The site on this Cof-like hydrolase from Bacillota posed a problem of mixed chemistry. Its helices offered greasy side chains such as methionine and phenylalanine, while the neighbouring strands and loops presented charged and polar groups, which are costly to bury without a partner. A 125-residue nanobody had to accommodate both. All structures and binding effects here were model predictions, and experiments might tell a different story.

Target sequence: MILENGTYVEDHDHVIMHQAMPLEEVKKVVHWCQERNLAFYLETNSGVYCNDQMIKDGPAVMIKYGQGKGADLSNATEKAKSFIDSFTLIHGDEFYREDVNKIDFIIRDDQDHLDAITAFPHLAHNTWGDKGDLALFSDLGPTGINKKTCH

Starting nanobody: QVQLQESGGGTVQPGGSLKLSCSAAPERTFFLAAMGWFRQAPGQEREFVAGIRLFSGLPYYADSVKGRFTISRDNAMNAVYLQMNSVKAEDTAVYYCAARDGVGGILSEGDYDYWGQGTQVTVSS

Predicted complex (target, then binder):
Amino acid sequence: MILENGTYVEDHDHVIMHQAMPLEEVKKVVHWCQERNLAFYLETNSGVYCNDQMIKDGPAVMIKYGQGKGADLSNATEKAKSFIDSFTLIHGDEFYREDVNKIDFIIRDDQDHLDAITAFPHLAHNTWGDKGDLALFSDLGPTGINKKTCH
Amino acid sequence: QVQLQESGGGTVQPGGSLKLSCSAAPERTFFLAAMGWFRQAPGQEREFVAGIRLFSGLPYYADSVKGRFTISRDNAMNAVYLQMNSVKAEDTAVYYCAARDGVGGILSEGDYDYWGQGTQVTVSS
């Protein structure tokens, strides 16, 4: 798909927008994550918004991510904290946004990812951050006309 | 310290295509959150062209290039590409790659922490 070059459609008479999750799906996923005490963040057109658990757990997970990529870890604690602190912490109904493109959460093991697939079989699911069942994050997004980019 | 290396600049006819590449040097700092492209024509301010959030792949474009340019990424290499199609004389500029450590804004020059040296793109008949 040519128009799915990682970009939303037509501009001009229109703001270029990324593909967004329906608001009702956002509410359901946020509730599901909160009930399970998962650390999560929303990727949106305006920024990245996260819950308290992401502030708490995120830095250690980012250090593991950097280790898996062979990063220079000489100041990794400081950089990982700074990276997570760049997310915007929000609460309650502030999560219920209409511009959410993906929701990412920290998985404690692969079962968290499989549970998300079971709970939301109609959303697109990916893992990232390490290989296979050692992945560090799971993400949920709209199922589009493509599996990926387009996506 | 992150070092950015651009490539792919050159001369292209109006209506033609060109692909720019930018990669972070192998310092292996995997906390880069975004990379982008800015351009500066002689006598002009440097302006945003396109940016991409490295974890999500979400791209952003200046109005002047929407529909013609496509930014993409290769997270395995901390690299981004700018596919320039249907180029116009107005696209003539030095193109700079930029990157930032943390999540945040990506549309302004001040949002970025690291900059490349630039690569010239010239659109001429």

Residues were numbered sequentially along each chain, not by an antibody scheme. Each mutant was compared with its parent, the best design up to that point.

The first mutant carried L58W, P59T and I106W, and its predicted binding was greatly enhanced. In CDR2, Leu58 had rested against the target's His18 and Asn101; in a shifted pose, the larger tryptophan covered Asn101, Lys102 and Pro142. Thr59, like the proline before it, only grazed the target. In CDR3, Ile106 had made no lasting contact, whereas Trp106 lay against the target's Asn45 and hydrogen-bonded to its backbone, with the binder's Leu107 joining in. The added aromatic surface probably helped, though the three contributions could not be separated. This mutant became the parent.

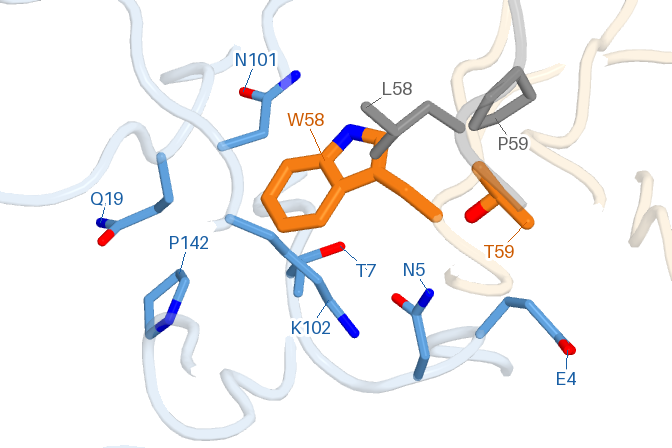
L58W and P59T near the target's Asn5, Asn101, Lys102 and Pro142, with old side chains gray, new ones orange and target residues blue. Only one of the repeated predictions is pictured each time, with dashes for its possible hydrogen bonds; the text follows the consensus of the predictions, so the two can differ.

In silico, G104R raised affinity for the target. The CDR3 glycine had merely brushed the target's residues 45 to 48, while arginine leaned on Ser86 and hydrogen-bonded to the backbone of Asp85. A long side chain tipped with hydrogen-bond donors plausibly suited this polar stretch of helix. The mutation was carried forward.

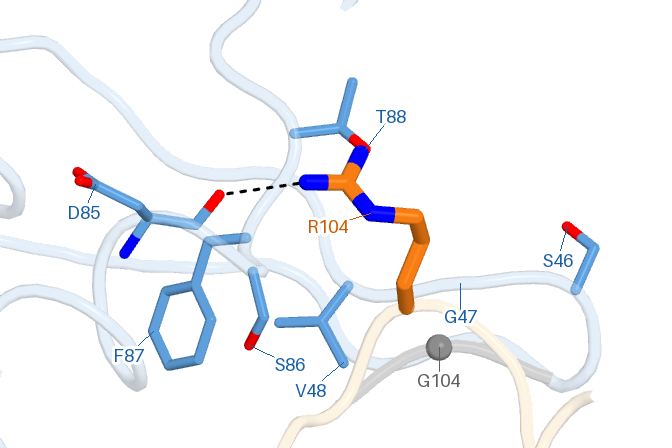
G104R beside the target's Asp85, Ser86 and Phe87.

D101G was likely a major setback. The binder's Asp101, in CDR3, had only skimmed the target's Phe83, yet with glycine no reliable pose emerged. So faint a contact did not explain the loss. Perhaps a second consecutive glycine, next to the binder's Gly102, left the loop too flexible.

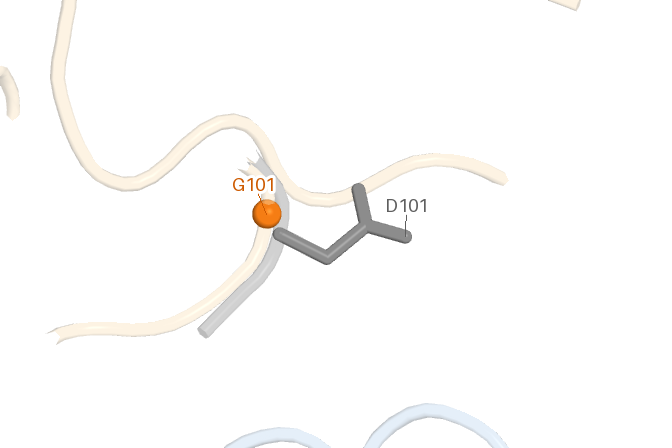
D101G, with no target residue near enough to be drawn.

Following R53Y, the modelled complex showed severely impaired binding. Arg53 in CDR2 had lain along the target's Glu43, formed a salt bridge with it and hydrogen-bonded to the backbone of Thr44. The tyrosine mutant could not be placed with confidence, presumably because a neutral ring could not replace the charge and reach of arginine.

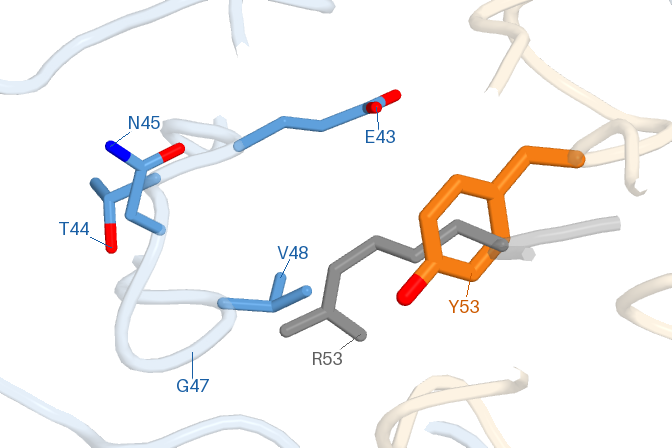
R53Y near the target's Glu43, Thr44 and Asn45.

The next mutant combined R100T and G102N, and its computed binding was enhanced. Neither arginine nor threonine at CDR3 position 100 held a steady contact, but Asn102 settled against the target's Ser86, which glycine had scarcely reached. The pose moved, and the binder's Phe30 left the target's Tyr65. The gain may have come from the new contact, a better-ordered loop, or both. The two mutations passed into the parent.

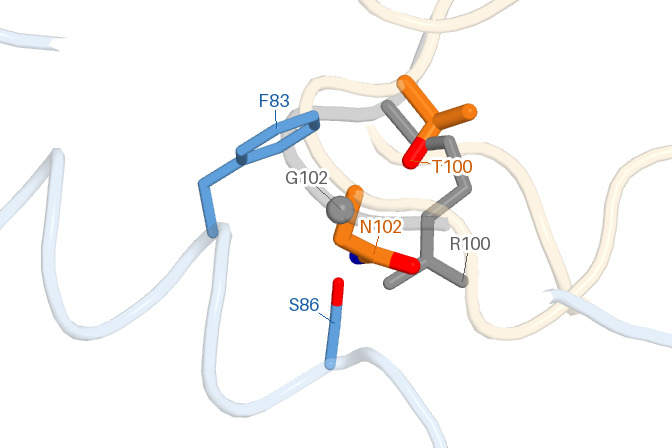
G102N and R100T with the target's Phe83 and Ser86.

In silico, F31G with T59S sharply lowered affinity. Phe31 in CDR1 had nestled among the target's Met62, Tyr65 and Phe83, and glycine kept none of this packing. Thr59 had by now acquired a hydrogen bond to the target's His18, whereas serine, in an altered pose, only brushed Asn5. Removing a ring from a hydrophobic cluster seemed the larger cost, although neither mutation was tested alone.

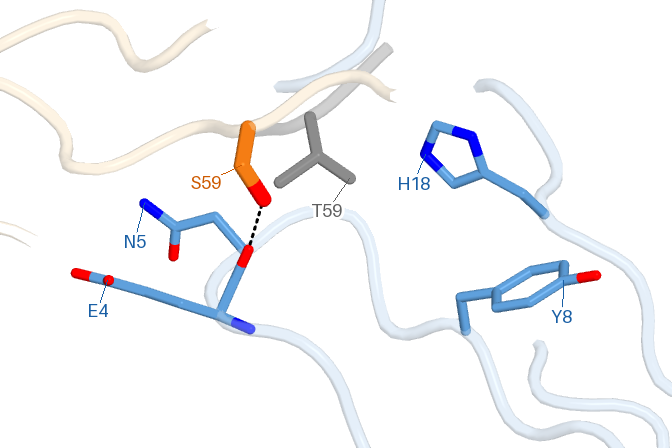
T59S near the target's Glu4, Asn5, Tyr8 and His18.

The combination of R53H, N102R and R104E was likely a severe setback, and it gave no dependable pose. Histidine, shorter and mostly neutral, was a poor candidate to maintain Arg53's salt bridge with the target's Glu43. The other two mutations replaced residues that had rested on the target's Ser86, and one put an acid in the vicinity of its Asp85. Any of the three could have contributed.

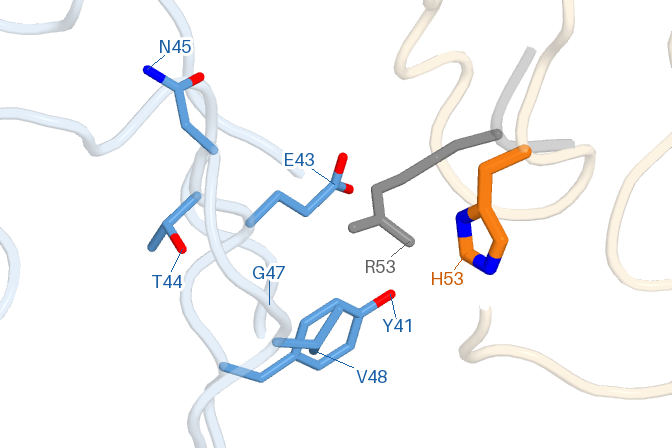
R53H near the target's Tyr41, Glu43 and Thr44.

Following the reversion W58L, the complex showed impaired binding in the model. In this parent, Trp58 had covered the target's His18, Asn101 and Lys102 and hydrogen-bonded to Asn45. Leucine retained only His18 and Asn101. As the pose adjusted, the binder's Phe55 gained contact with the target's Met62, but Arg53 lost its packing against Glu43. This single mutation isolated a benefit of tryptophan, probably its broad ring and hydrogen-bonding NH, both absent from leucine.

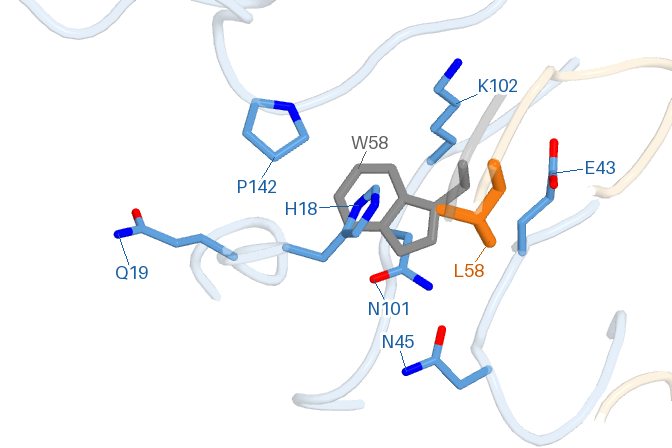
W58L among the target's His18, Asn45, Asn101 and Lys102.

Mutant S56Q had greatly diminished predicted binding. Ser56 in CDR2 had hydrogen-bonded to the target's Glu43 while tucked against Lys102, and glutamine yielded no convincing pose. Since glutamine can also donate hydrogen bonds, the likelier trouble was its length in a space that fitted a small hydroxyl.

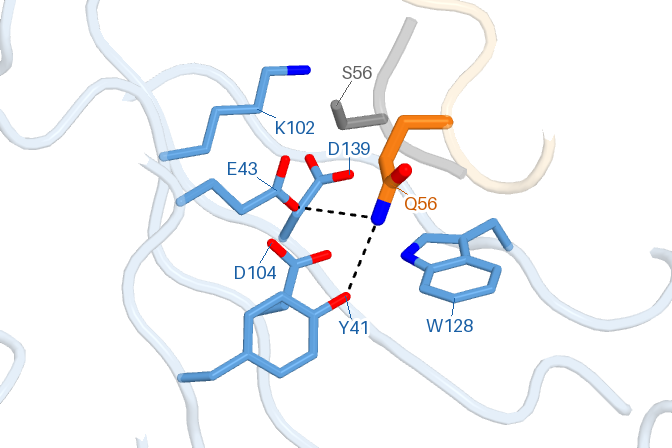
S56Q near the target's Glu43, Lys102 and Trp128.

In silico, F55I with D101I lowered affinity by a wide margin. Phe55 in CDR2 had contacted three target aromatics, Tyr65, Phe83 and Trp128; isoleucine kept the latter two but lost Tyr65. The binder's Ile101 only skirted the target's Lys79, Ser82 and Phe83, and the bond from Thr59 to the target's His18 disappeared. A branched side chain may have filled the aromatic pocket less well, but the mutations shared the result.

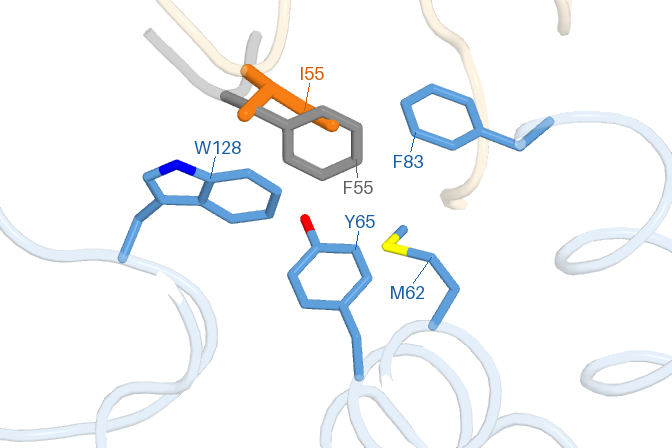
F55I with the target's Met62, Tyr65, Phe83 and Trp128.

F30K together with F55I was likely a large step backward. Phe30 in CDR1 had lain across the target's Gly66, Ala71, Ala76, Lys79 and Ala80, a surface made mostly of small nonpolar residues. Lysine would have brought a charge there, near the target's own Lys79, while position 55 again lost its ring. No trustworthy pose remained in which to tell these effects apart.

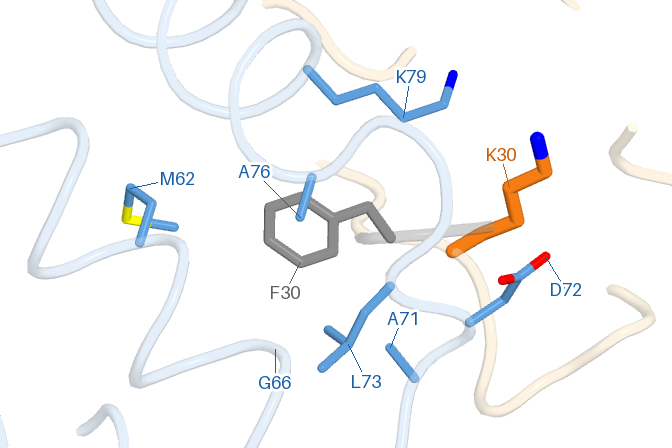
F30K, laid onto the parent's pose, near the target's Gly66, Ala71, Ala76 and Lys79.

Following F55W and W106Y, predicted binding was badly impaired. Trp55 kept the target's Phe83 and Trp128, gained Val48 and a hydrogen bond to Tyr41, and lost Tyr65. Tyr106 still hydrogen-bonded to the target's Asn45, where tryptophan had bonded to the backbone. In the shifted pose the binder's Arg104 and Leu107 gained contacts, but Trp58 and Thr59 both let go of the target's His18, and Asn102 left Ser86. The new contacts apparently did not repay the disturbance.

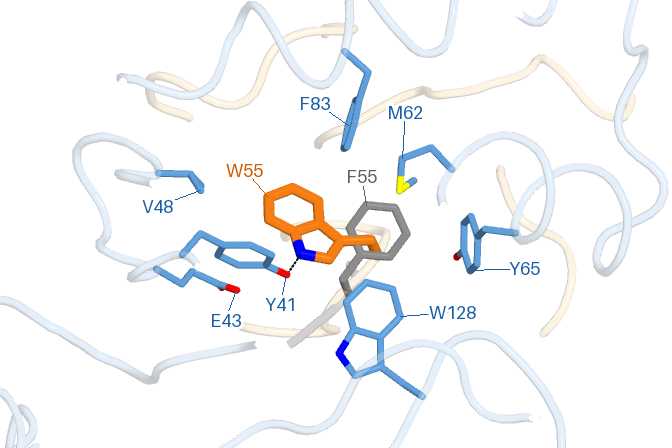
F55W among the target's Tyr41, Val48, Tyr65, Phe83 and Trp128.

A mutant bearing F31Y, F55W and W58R showed greatly diminished computed binding, without a credible pose. It added a hydroxyl to the ring facing the target's Met62, Tyr65 and Phe83, enlarged the ring beside Trp128, and replaced the tryptophan on Lys102 with a like charge. Each was a plausible liability, and none could be singled out.

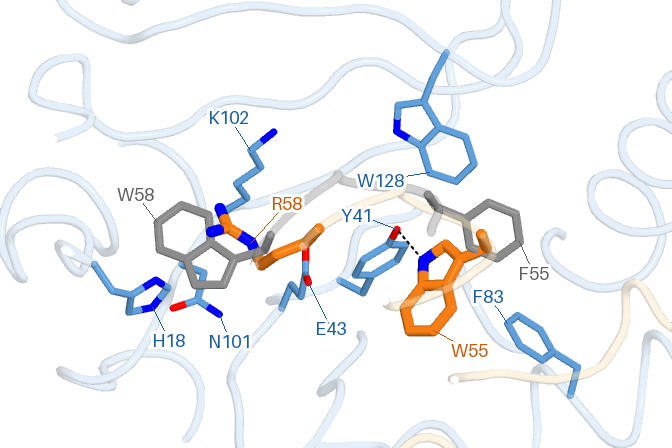
W58R and F55W near the target's His18, Phe83, Lys102 and Trp128.

In silico, F30M with R53S lowered affinity steeply. Met30 kept the target's Gly66, Ala71 and Ala76 but traded Lys79 and Ala80 for Ile63 and Leu73. Ser53 hardly reached the target's Glu43, forfeiting both the salt bridge and the bond to Thr44. The pose moved, giving the binder's Arg28 and Trp106 new hydrogen bonds to the target's backbone but pulling Phe55 off Tyr65 and Arg104 off Ser86. Given the earlier result for R53Y, the missing arginine was the stronger suspect.

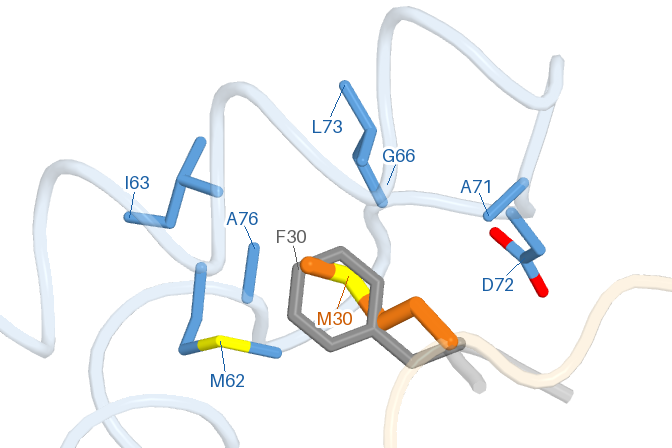
F30M near the target's Ile63, Gly66, Ala71, Leu73 and Ala76.

The set E27Y, F30H and R104D was likely a major setback, and its pose was uncertain. Glu27 in CDR1 had only grazed the target's Asp72. Histidine offered a more polar ring to the small nonpolar residues under Phe30, and aspartate reversed the charge of the residue resting on the target's Ser86. Either of those changes seemed a likelier cause than the peripheral one.

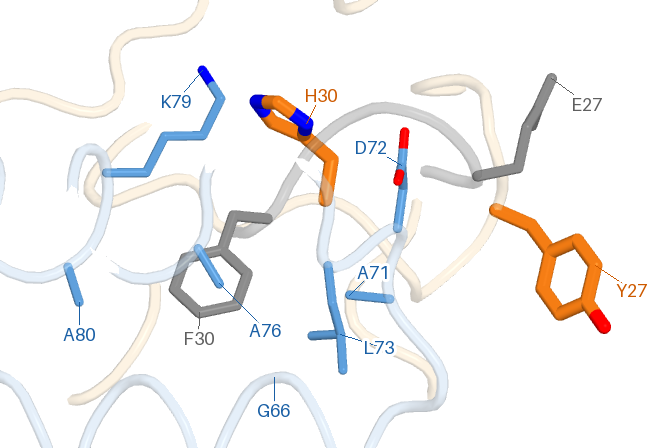
F30H and E27Y, laid onto the parent's pose, near the target's Ala71, Asp72, Ala76 and Lys79.

Following D101G, this time in the parent containing Thr100 and Asn102, predicted binding was essentially unchanged, and the parent was retained. Glycine brushed the target's Phe83 just as aspartate had, although the pose shifted and Thr59 lost its bond to the target's His18. The mutation had been very damaging between the binder's Arg100 and Gly102, so its cost evidently depended on its neighbours, perhaps through loop flexibility.

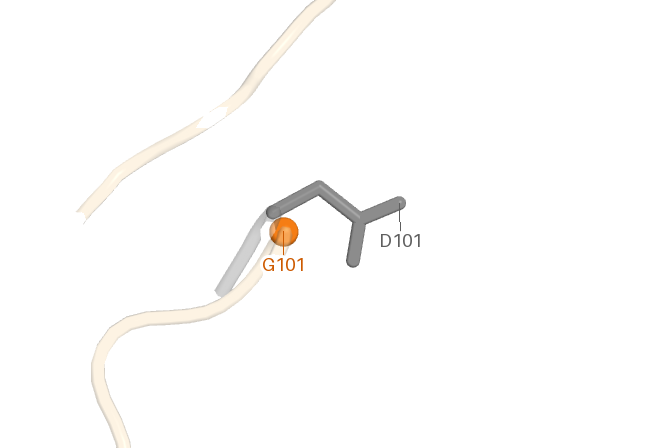
D101G, with no target residue within drawing distance.

The best design overall carried L58W, P59T, R100T, G102N, G104R and I106W. It was predicted to bind far better than the starting nanobody, with a confidently modelled interface.

Best design: QVQLQESGGGTVQPGGSLKLSCSAAPERTFFLAAMGWFRQAPGQEREFVAGIRLFSGWTYYADSVKGRFTISRDNAMNAVYLQMNSVKAEDTAVYYCAATDNVRGWLSEGDYDYWGQGTQVTVSS

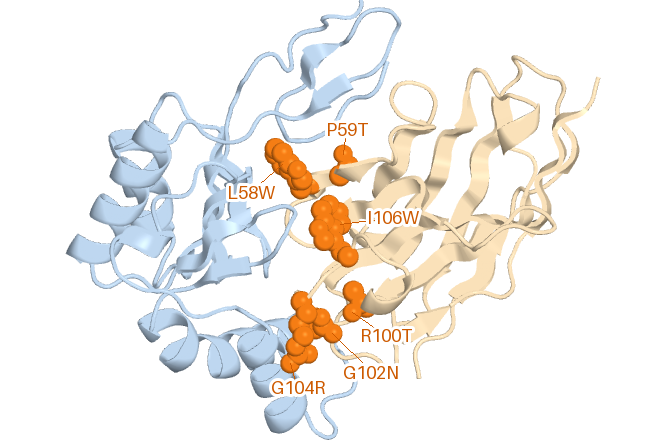
The final complex, with the target pale blue, the binder pale orange and side chains that differ from the start as orange spheres.

On the target's hydrophobic side, the predictions favored phenylalanines at binder positions 30, 31 and 55, covering the alanine-rich patch and the cluster of Met62, Tyr65, Phe83 and Trp128, although these positions were only ever mutated in combination. The binder's Val103, never varied, sat among the target's Val48, Phe83, Ser86 and Phe87. On the polar side, the predictions favored Arg53 and a small Ser56 to engage the target's Glu43, and Trp58 to span His18, Asn101 and Lys102 while bonding to Asn45. The binder's Asn102 and Arg104 on Ser86, Trp106 at Asn45 and Thr59 at His18 completed the main contacts, with only Arg104 shown to help on its own. The predictions argued against losing the charge at 53, lengthening 56 or shrinking 58 and, less directly, against resizing the phenylalanines or making them polar, placing an acid at 104, or leaving glycines at both 101 and 102.